# Fitting a minibinder to a bacterial KTSC domain

An acidic protein surface poses an awkward problem: its carboxylates are comfortable in water, and a binder has to replace the hydrogen bonds it takes away. This site, on a bacterial KTSC domain-containing protein, mixed aspartates and glutamates with amides and aromatic rings across helices, strands and loops. The structures and binding effects described here were all computed, never measured.

The target: MKMLIAFGLLFSTPLYADEVDSSIYNCTHKDTSLVRQVMITHQYPGCHVTYIKADETGNKTSKVLWRAQKSTNYCDNKGFDFVEETLQKKYGWVCVDDKNK

The starting design, a 75-residue minibinder: QNRIQRMIRKAKKLIEKLKKKAGKNKKILKALDNLLQKLEQLERDSSGEGSKKSLRRVFQIREEIYKYAVKILKN

Co-folded model of the target and the binder:
């Protein structure tokens, strides 16, 4: 299975360093100094959504919540819905997309 | 600083890079121009605060751009 990942990388030659897109949402909450990030990564033809938790000491853990082998639209929708519906509406986080990406 | 407008700007830049690589393939060039036109229409329609509908449409258009990127790289 590892060779399939390498094959995909060889086949999708990077056209653009700054257009291989990770969309990053940085989330804070007024009741805590804890930080959350949601990263939506396109690796054509697929994608994945990673949820990143940072504690007060700066230790980070991450988990891939969703992935798709042949869609980038899937992760865009899942990641955006997770940010808006789960983190913001349900749990009260304030999320801002990272303008530098 | 609108997220939708920033995403549209990046998608338009990707289309321009792909048009350069498409060479003389008129079919692909026409398809890329159609996608550019859709992005420009979305940019005008989302000049205020972006809606979820507009954002999801940008996601769909980006996926279509990637599909043409593959066709160009294979040829």

The binder met the target with its first and third helices. Each variant was made from the best design so far, the baseline, and compared with it.

1. The first variant put tyrosine in place of Arg56 and lysine in place of Phe59, both on helix 3. Arg56 had hydrogen-bonded to the target's Asn77 and formed a salt bridge with Asp81, while Phe59 lay against Asp76, Asn77 and Phe80. Modelled with the target, this was seemingly a far weaker binder. No reliable pose emerged, but losing a charge pair and an aromatic contact together was a plausible cause.

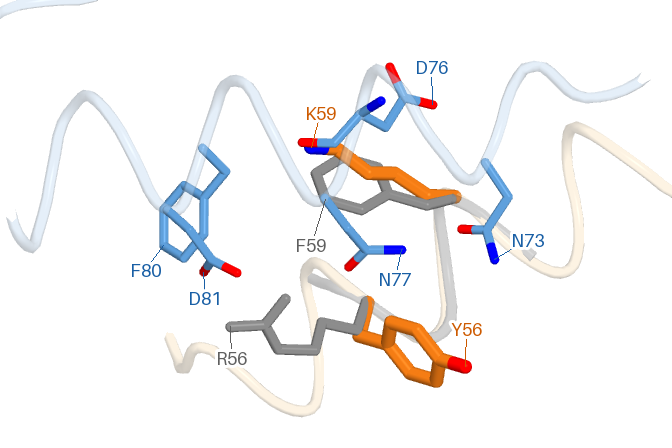
Tyrosine at 56 and lysine at 59, laid onto the baseline's pose near the target's Asn77, Phe80 and Asp81, with old side chains gray, new ones orange and target residues blue. Dashes in these pictures mark polar contacts in a single prediction; the description keeps to bonds found in a majority of the models.

2. Next came leucine in place of Glu63 and alanine in place of Val70, also on helix 3. Glu63 had hydrogen-bonded to the target's Ser71 and the backbone of Thr72 and Asn73; Val70 rested on its Tyr44. The variant was expected to bind much less tightly and could not be placed with confidence. Leucine's side chain cannot form hydrogen bonds and alanine offers less surface, so either might have mattered.

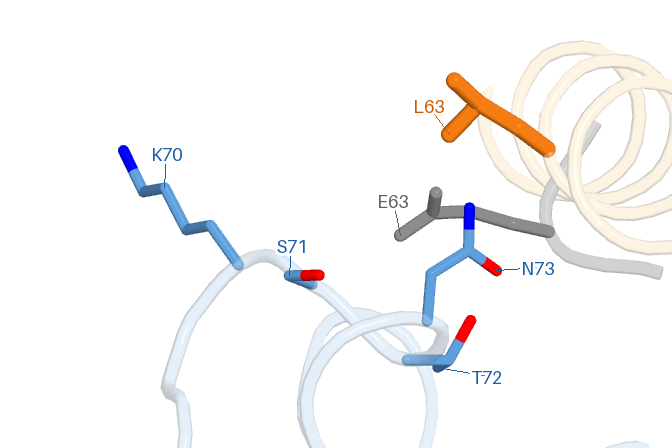
Leucine at 63 beside the target's Ser71, Thr72 and Asn73.

3. Helix 1 received valine in place of Arg3 and histidine in place of Lys13. Arg3 had hydrogen-bonded to the target's Tyr25 and leaned on Phe80 and Asp97; Lys13 had no steady partner. Checked in silico, the pair looked like a downgrade. His13 found no partner either, and Val3 touched only Asp97, probably being too short to reach the rings.

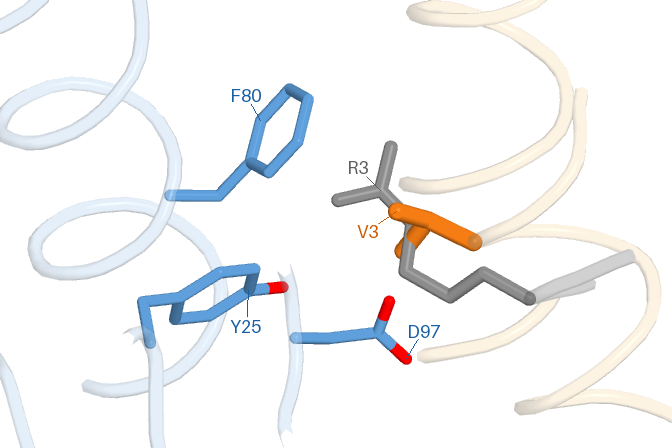
Valine at 3 with the target's Tyr25, Phe80 and Asp97.

4. This variant had methionine in place of Gln1, a loop residue without steady target contact, and glutamine in place of Phe59, which lay against the target's Asp76, Asn77 and Phe80. The predicted effect on binding was a loss. Gln59 hydrogen-bonded to Asp76 and Asn77 and touched Asn73, but left Phe80. The binder shifted, gaining helix 1 contacts while its Lys52 lost the target's Phe80 and Glu85. The new polar contacts apparently could not make up for the ring.

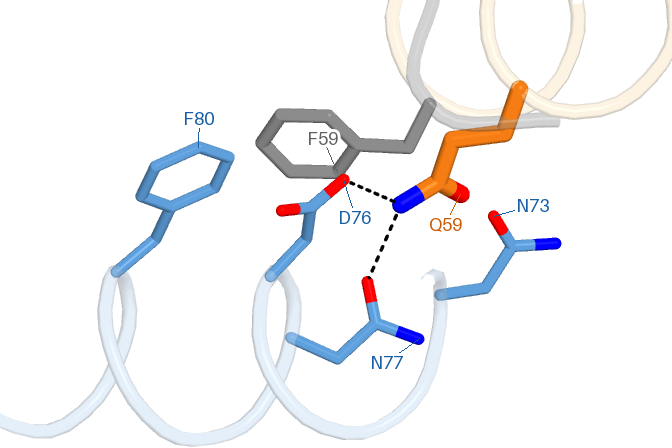
Glutamine at 59 among the target's Asn73, Asp76, Asn77 and Phe80.

5. Lysine went in place of Arg56, partner to the target's Asn77 and Asp81, and glycine in place of Glu63, partner to Ser71, Thr72 and Asn73. The variant showed far poorer predicted binding. Lys56 kept the salt bridge but lost the hydrogen bond to Asn77, and Gly63 only grazed the target. Glycine seemed the likelier culprit, since it removed a hydrogen-bond network and tends to destabilize helices.

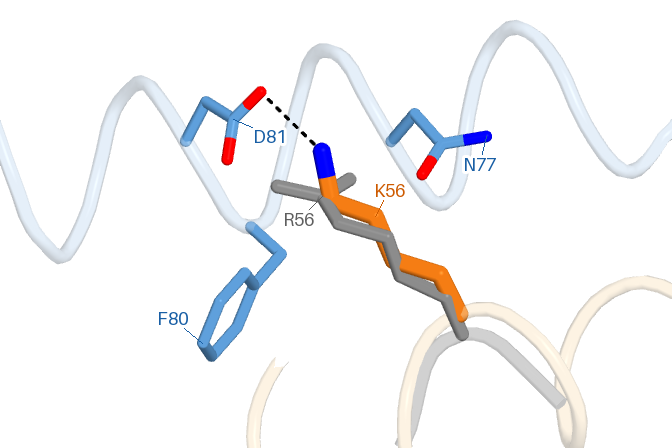
Lysine at 56 near the target's Asn77, Phe80 and Asp81.

6. With leucine in place of Arg56 and alanine in place of Phe59, this variant altered both residues that met the target's Asn77 and its helical neighbours. In the modelled complex it appeared to be a much weaker binder. Leu56 held no steady contact, Ala59 touched only Asn73, and the binder moved, with its Lys52 losing the target's Phe80 and Glu85. Neither replacement seemed able to hold helix 3 in position.

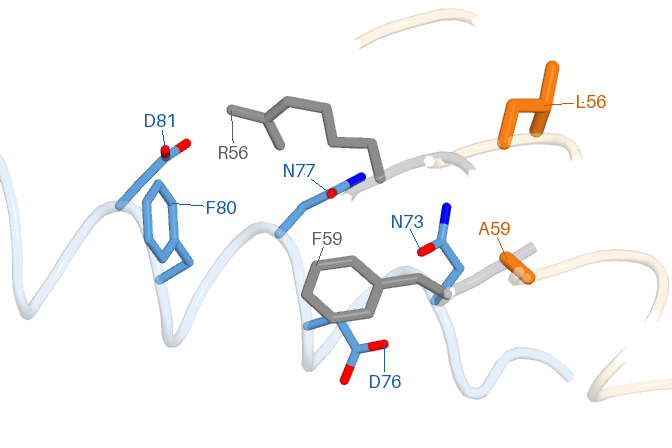
Leucine at 56 and alanine at 59 facing the target's Asp76, Asn77, Phe80 and Asp81.

7. Here asparagine stood in place of Arg6, on helix 1, and serine in place of Arg62, on helix 3. The arginines had formed salt bridges with the target's Asp97 and Asp76, respectively. Binding was expected to be far looser, and the pose was uncertain. Short, neutral side chains presumably could not replace those long-reaching charges, though the cost of each was unknown.

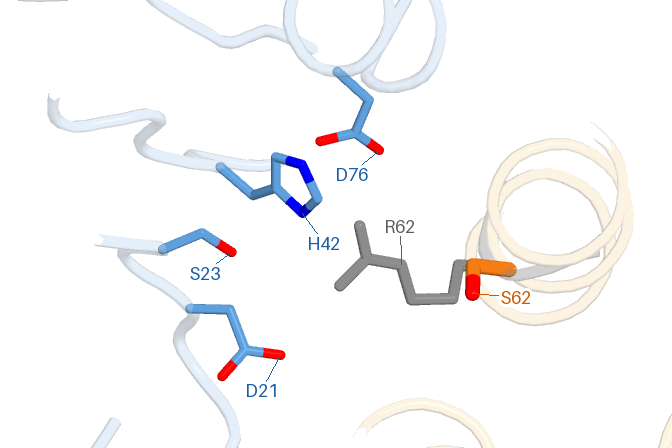
Serine at 62, laid onto the baseline's pose near the target's His42 and Asp76.

8. Methionine went in place of Arg3, which touched the target's Tyr25, Phe80 and Asp97, and valine in place of Ile72, a helix 3 residue with no steady partner. In silico this looked like an upgrade, and both mutations entered the baseline. Met3 gave up the hydrogen bond but nestled against Tyr25 and Asp97. Set beside the earlier valine at 3, this suggested that reach mattered more than charge there, although Val72, still without a partner, may have contributed.

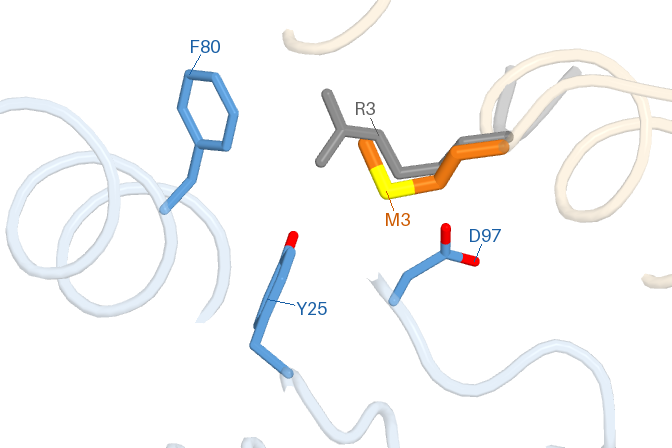
Methionine at 3 with the target's Tyr25, Phe80 and Asp97.

9. The next mutations were aspartate in place of Leu14, on helix 1, and histidine in place of Tyr66, on helix 3. Leu14 had no steady contact; Tyr66 hydrogen-bonded to the target's Asp21 and His42 and pressed against His42, Tyr44 and Thr72. The computed verdict was a large loss, with no dependable pose. Histidine may have been too small to span those partners, and aspartate may have been repelled by the target's nearby acids.

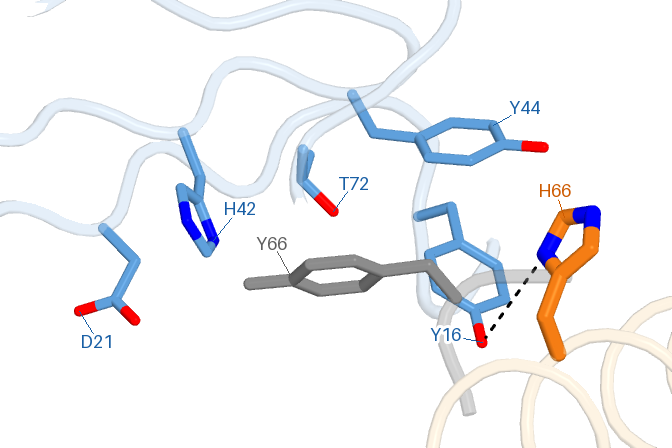
Histidine at 66 near the target's Asp21, His42, Tyr44 and Thr72.

10. This variant carried lysine in place of the unpartnered Leu14 and valine in place of Leu55, which rested on the target's Phe80 from helix 3. It showed better predicted binding and became the baseline. Val55 kept the Phe80 contact, while Lys14 just brushed the target's Glu19 and Asp21. A positive charge near two carboxylates plausibly helped, but neither mutation was tested alone.

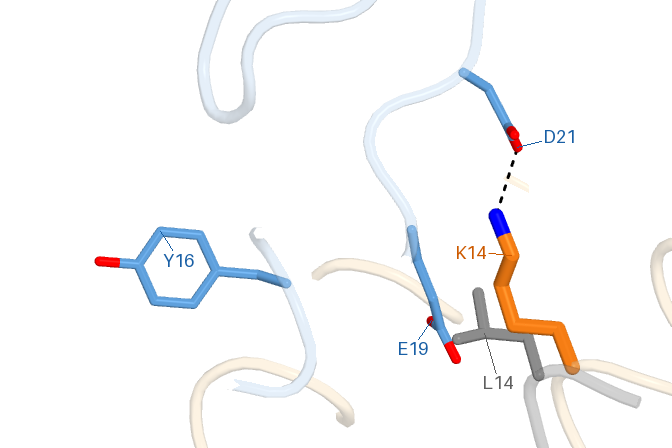
Lysine at 14 near the target's Tyr16, Glu19 and Asp21.

11. Glutamate went in place of Arg56, which paired with the target's Asp81, and aspartate in place of Glu63, which bonded to Ser71, Thr72 and Asn73. The modelled variant was seemingly a far weaker binder, and its placement was unreliable. Glu56 would have confronted Asp81 with a like charge, while Asp63, one carbon shorter than glutamate, may have fallen short of its partners.

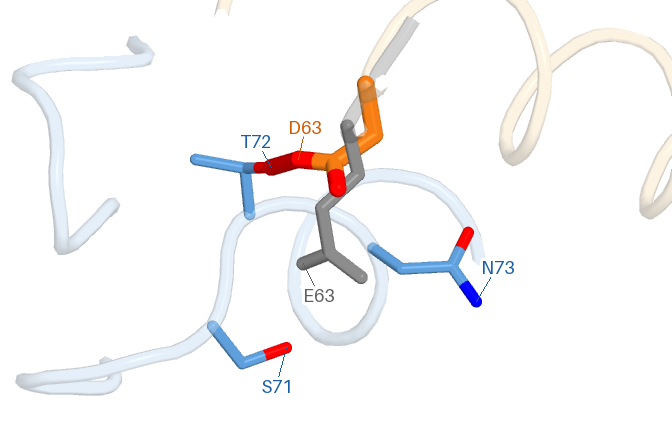
Aspartate at 63 beside the target's Ser71, Thr72 and Asn73.

12. Methionine in place of Arg6 was combined with glutamine in place of Glu63. Arg6 had bridged to the target's Asp97 while lying against the like-charged Lys99; Glu63 bonded to Ser71, Thr72 and Asn73. The variant was predicted to bind much less tightly, and no convincing complex formed. Both replacements roughly preserved size while removing charge, hinting that shape alone was insufficient at one or both positions.

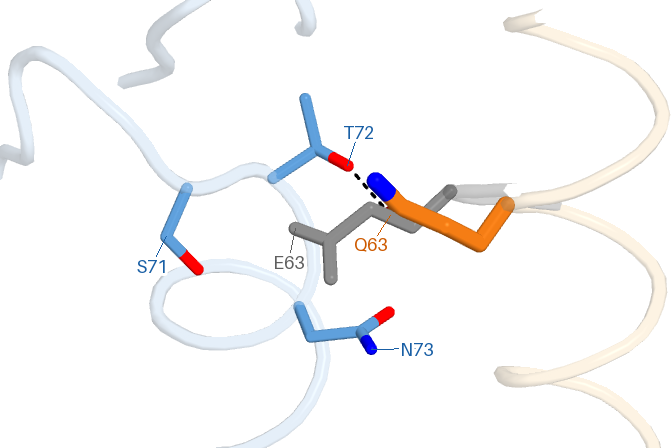
Glutamine at 63 with the target's Ser71, Thr72 and Asn73.

13. Next were asparagine in place of Lys10, which hydrogen-bonded from helix 1 to the backbone of the target's Lys101, and phenylalanine in place of Arg56, partner to Asn77 and Asp81. The computational check pointed to a major downgrade. Phe56 settled against Asn77 and Phe80, and the binder's Lys52 picked up Asp81. But Asn10 barely reached the target, and the binder's Met3 lost Tyr25 and Asp97. The added ring apparently did not offset the lost polar bonds and looser helix 1.

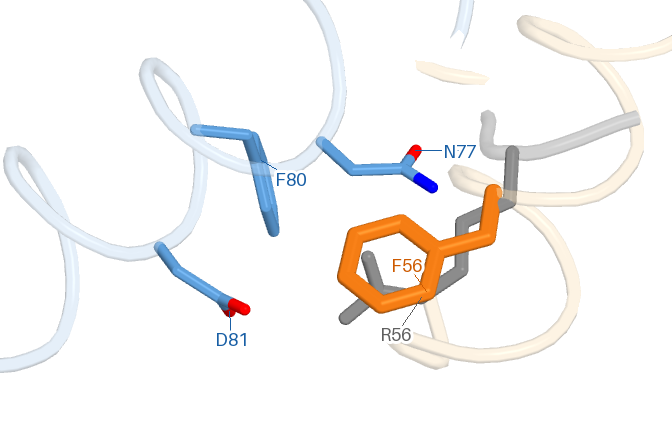
Phenylalanine at 56 near the target's Asn77, Phe80 and Asp81.

14. Helix 3 took serine in place of Gln60, which only grazed the target's Asn73, and lysine in place of Leu73, which by then had no steady contact. The binding prediction was a gain, and both mutations were carried forward. Ser60 still grazed Asn73 and Lys73 found no partner, though the binder's Ala69 now touched the target's Glu19. The contacts did not clearly explain the improvement.

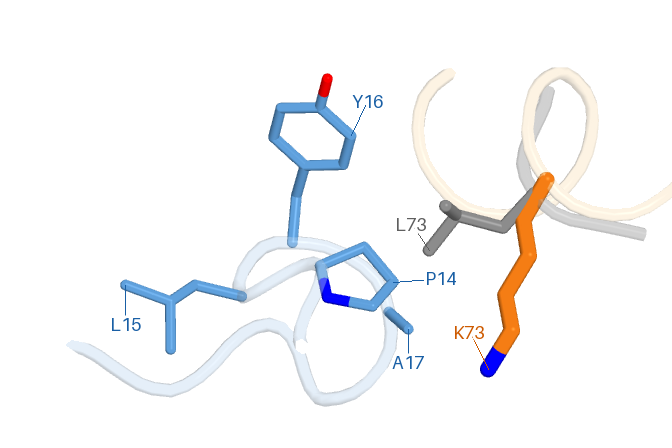
Lysine at 73 near the target's Pro14, Leu15, Tyr16 and Ala17.

15. This variant had arginine in place of Lys21, a helix 1 residue without a steady partner, and alanine in place of Glu63, which bonded to the target's Ser71, Thr72 and Asn73. It showed much poorer computed binding. Arg21 stayed unengaged, and Ala63 merely skimmed Thr72 and Asn73. Because the mutation at 21 was conservative and alanine suits helices, the lost hydrogen bonds were the likeliest cause.

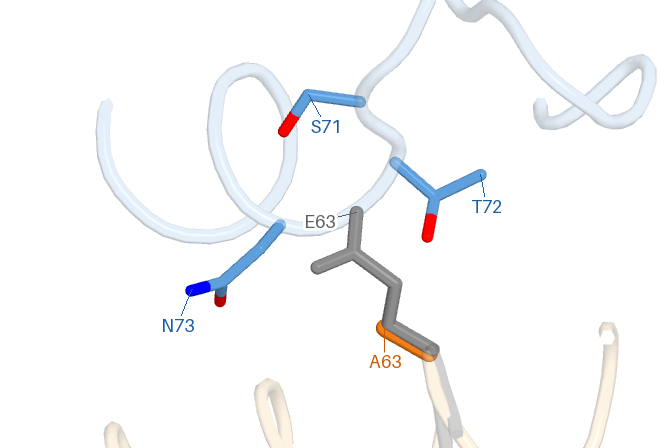
Alanine at 63 beside the target's Ser71, Thr72 and Asn73.

16. Asparagine went in place of Arg56, partner to the target's Asn77 and Asp81, and glutamine in place of Glu63, partner to Ser71, Thr72 and Asn73. Modelling suggested a far weaker binder, with no trustworthy pose. Amides can hydrogen-bond, but asparagine lacks arginine's reach and charge, and glutamine is a poorer acceptor than glutamate. Either difference could have been responsible.

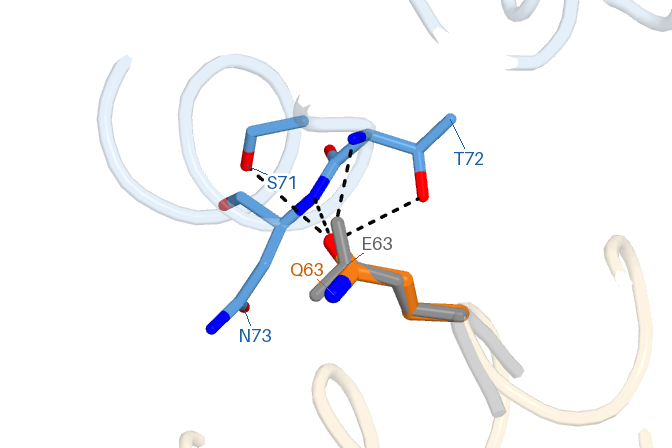
Glutamine at 63 near the target's Ser71, Thr72 and Asn73.

17. Glutamine was tried in place of Lys10, which now formed a salt bridge with the target's Asp21, along with methionine in place of the unpartnered Lys73. The variant was expected to bind less tightly. Met73 touched the target's Ala17, but Gln10 only brushed Lys101. The binder's Lys14 switched its salt bridge from Glu19 to Asp21, and its Tyr66 and Ala69 also lost Glu19. One lysine seemingly could not serve both acids.

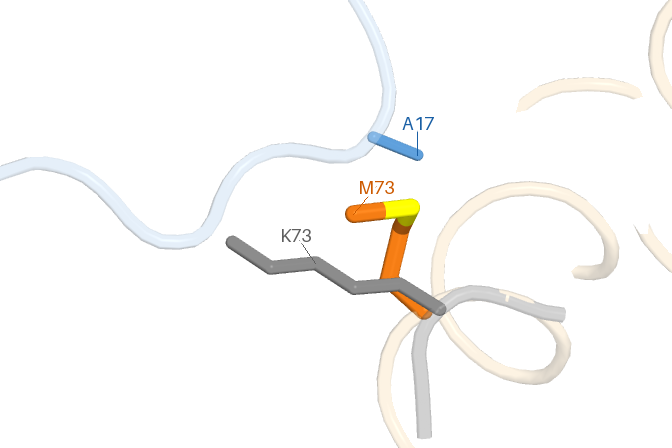
Methionine at 73 beside the target's Ala17.

18. Leucine in place of Phe59 came with histidine in place of Tyr66. Phe59 had covered the target's Asp76, Asn77 and Phe80, while Tyr66 touched Glu19, Tyr44 and Thr72 and hydrogen-bonded to His42. Assessed in silico, this looked like a steep downgrade, and the pose was unresolved. Shrinking both rings' footprints probably removed too much contact surface, though their separate shares were unknown.

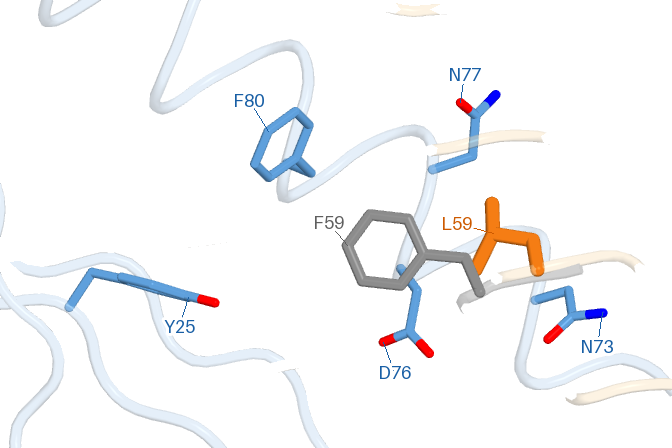
Leucine at 59 among the target's Asp76, Asn77 and Phe80.

The best design was variant 14, predicted to bind far better than the start, with a confidently modelled interface. It carried Met3, Lys14, Val55, Ser60, Val72 and Lys73.

Its sequence: QNMIQRMIRKAKKKIEKLKKKAGKNKKILKALDNLLQKLEQLERDSSGEGSKKSVRRVFSIREEIYKYAVKVKKN

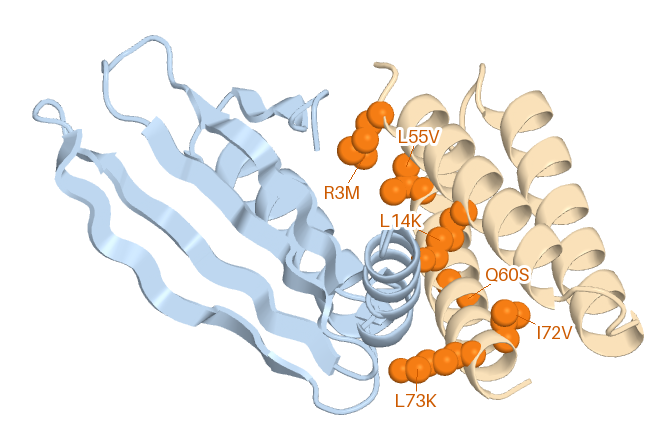
The final complex, with the target pale blue, the binder pale orange and side chains that differ from the start shown as orange spheres.

The predictions favored a binder anchored by helix 3, with the caveat that every mutation was tested in a pair. The evidence was clearest for glutamate at 63, bonding to the target's Ser71 and the backbone of Thr72 and Asn73. They also favored arginine at 56 for the target's Asn77 and Asp81, phenylalanine at 59 against its Phe80, and tyrosine at 66 among its His42, Tyr44 and Thr72. In support, the binder's Lys52 paired with the target's Glu84 and Glu85, Arg62 with Asp76, and valines at 55 and 70 rested on Phe80 and Tyr44.

On helix 1, the models preferred a long, flexible methionine at 3, against the target's Tyr25 and Phe80, and positive side chains at 6, 10 and 14, facing its Asp97, Asp21 and Glu19. They argued against short side chains at 3, acids at 14 or 56, smaller residues at 59 or 66, and even close substitutes for the binder's Arg56 and Glu63.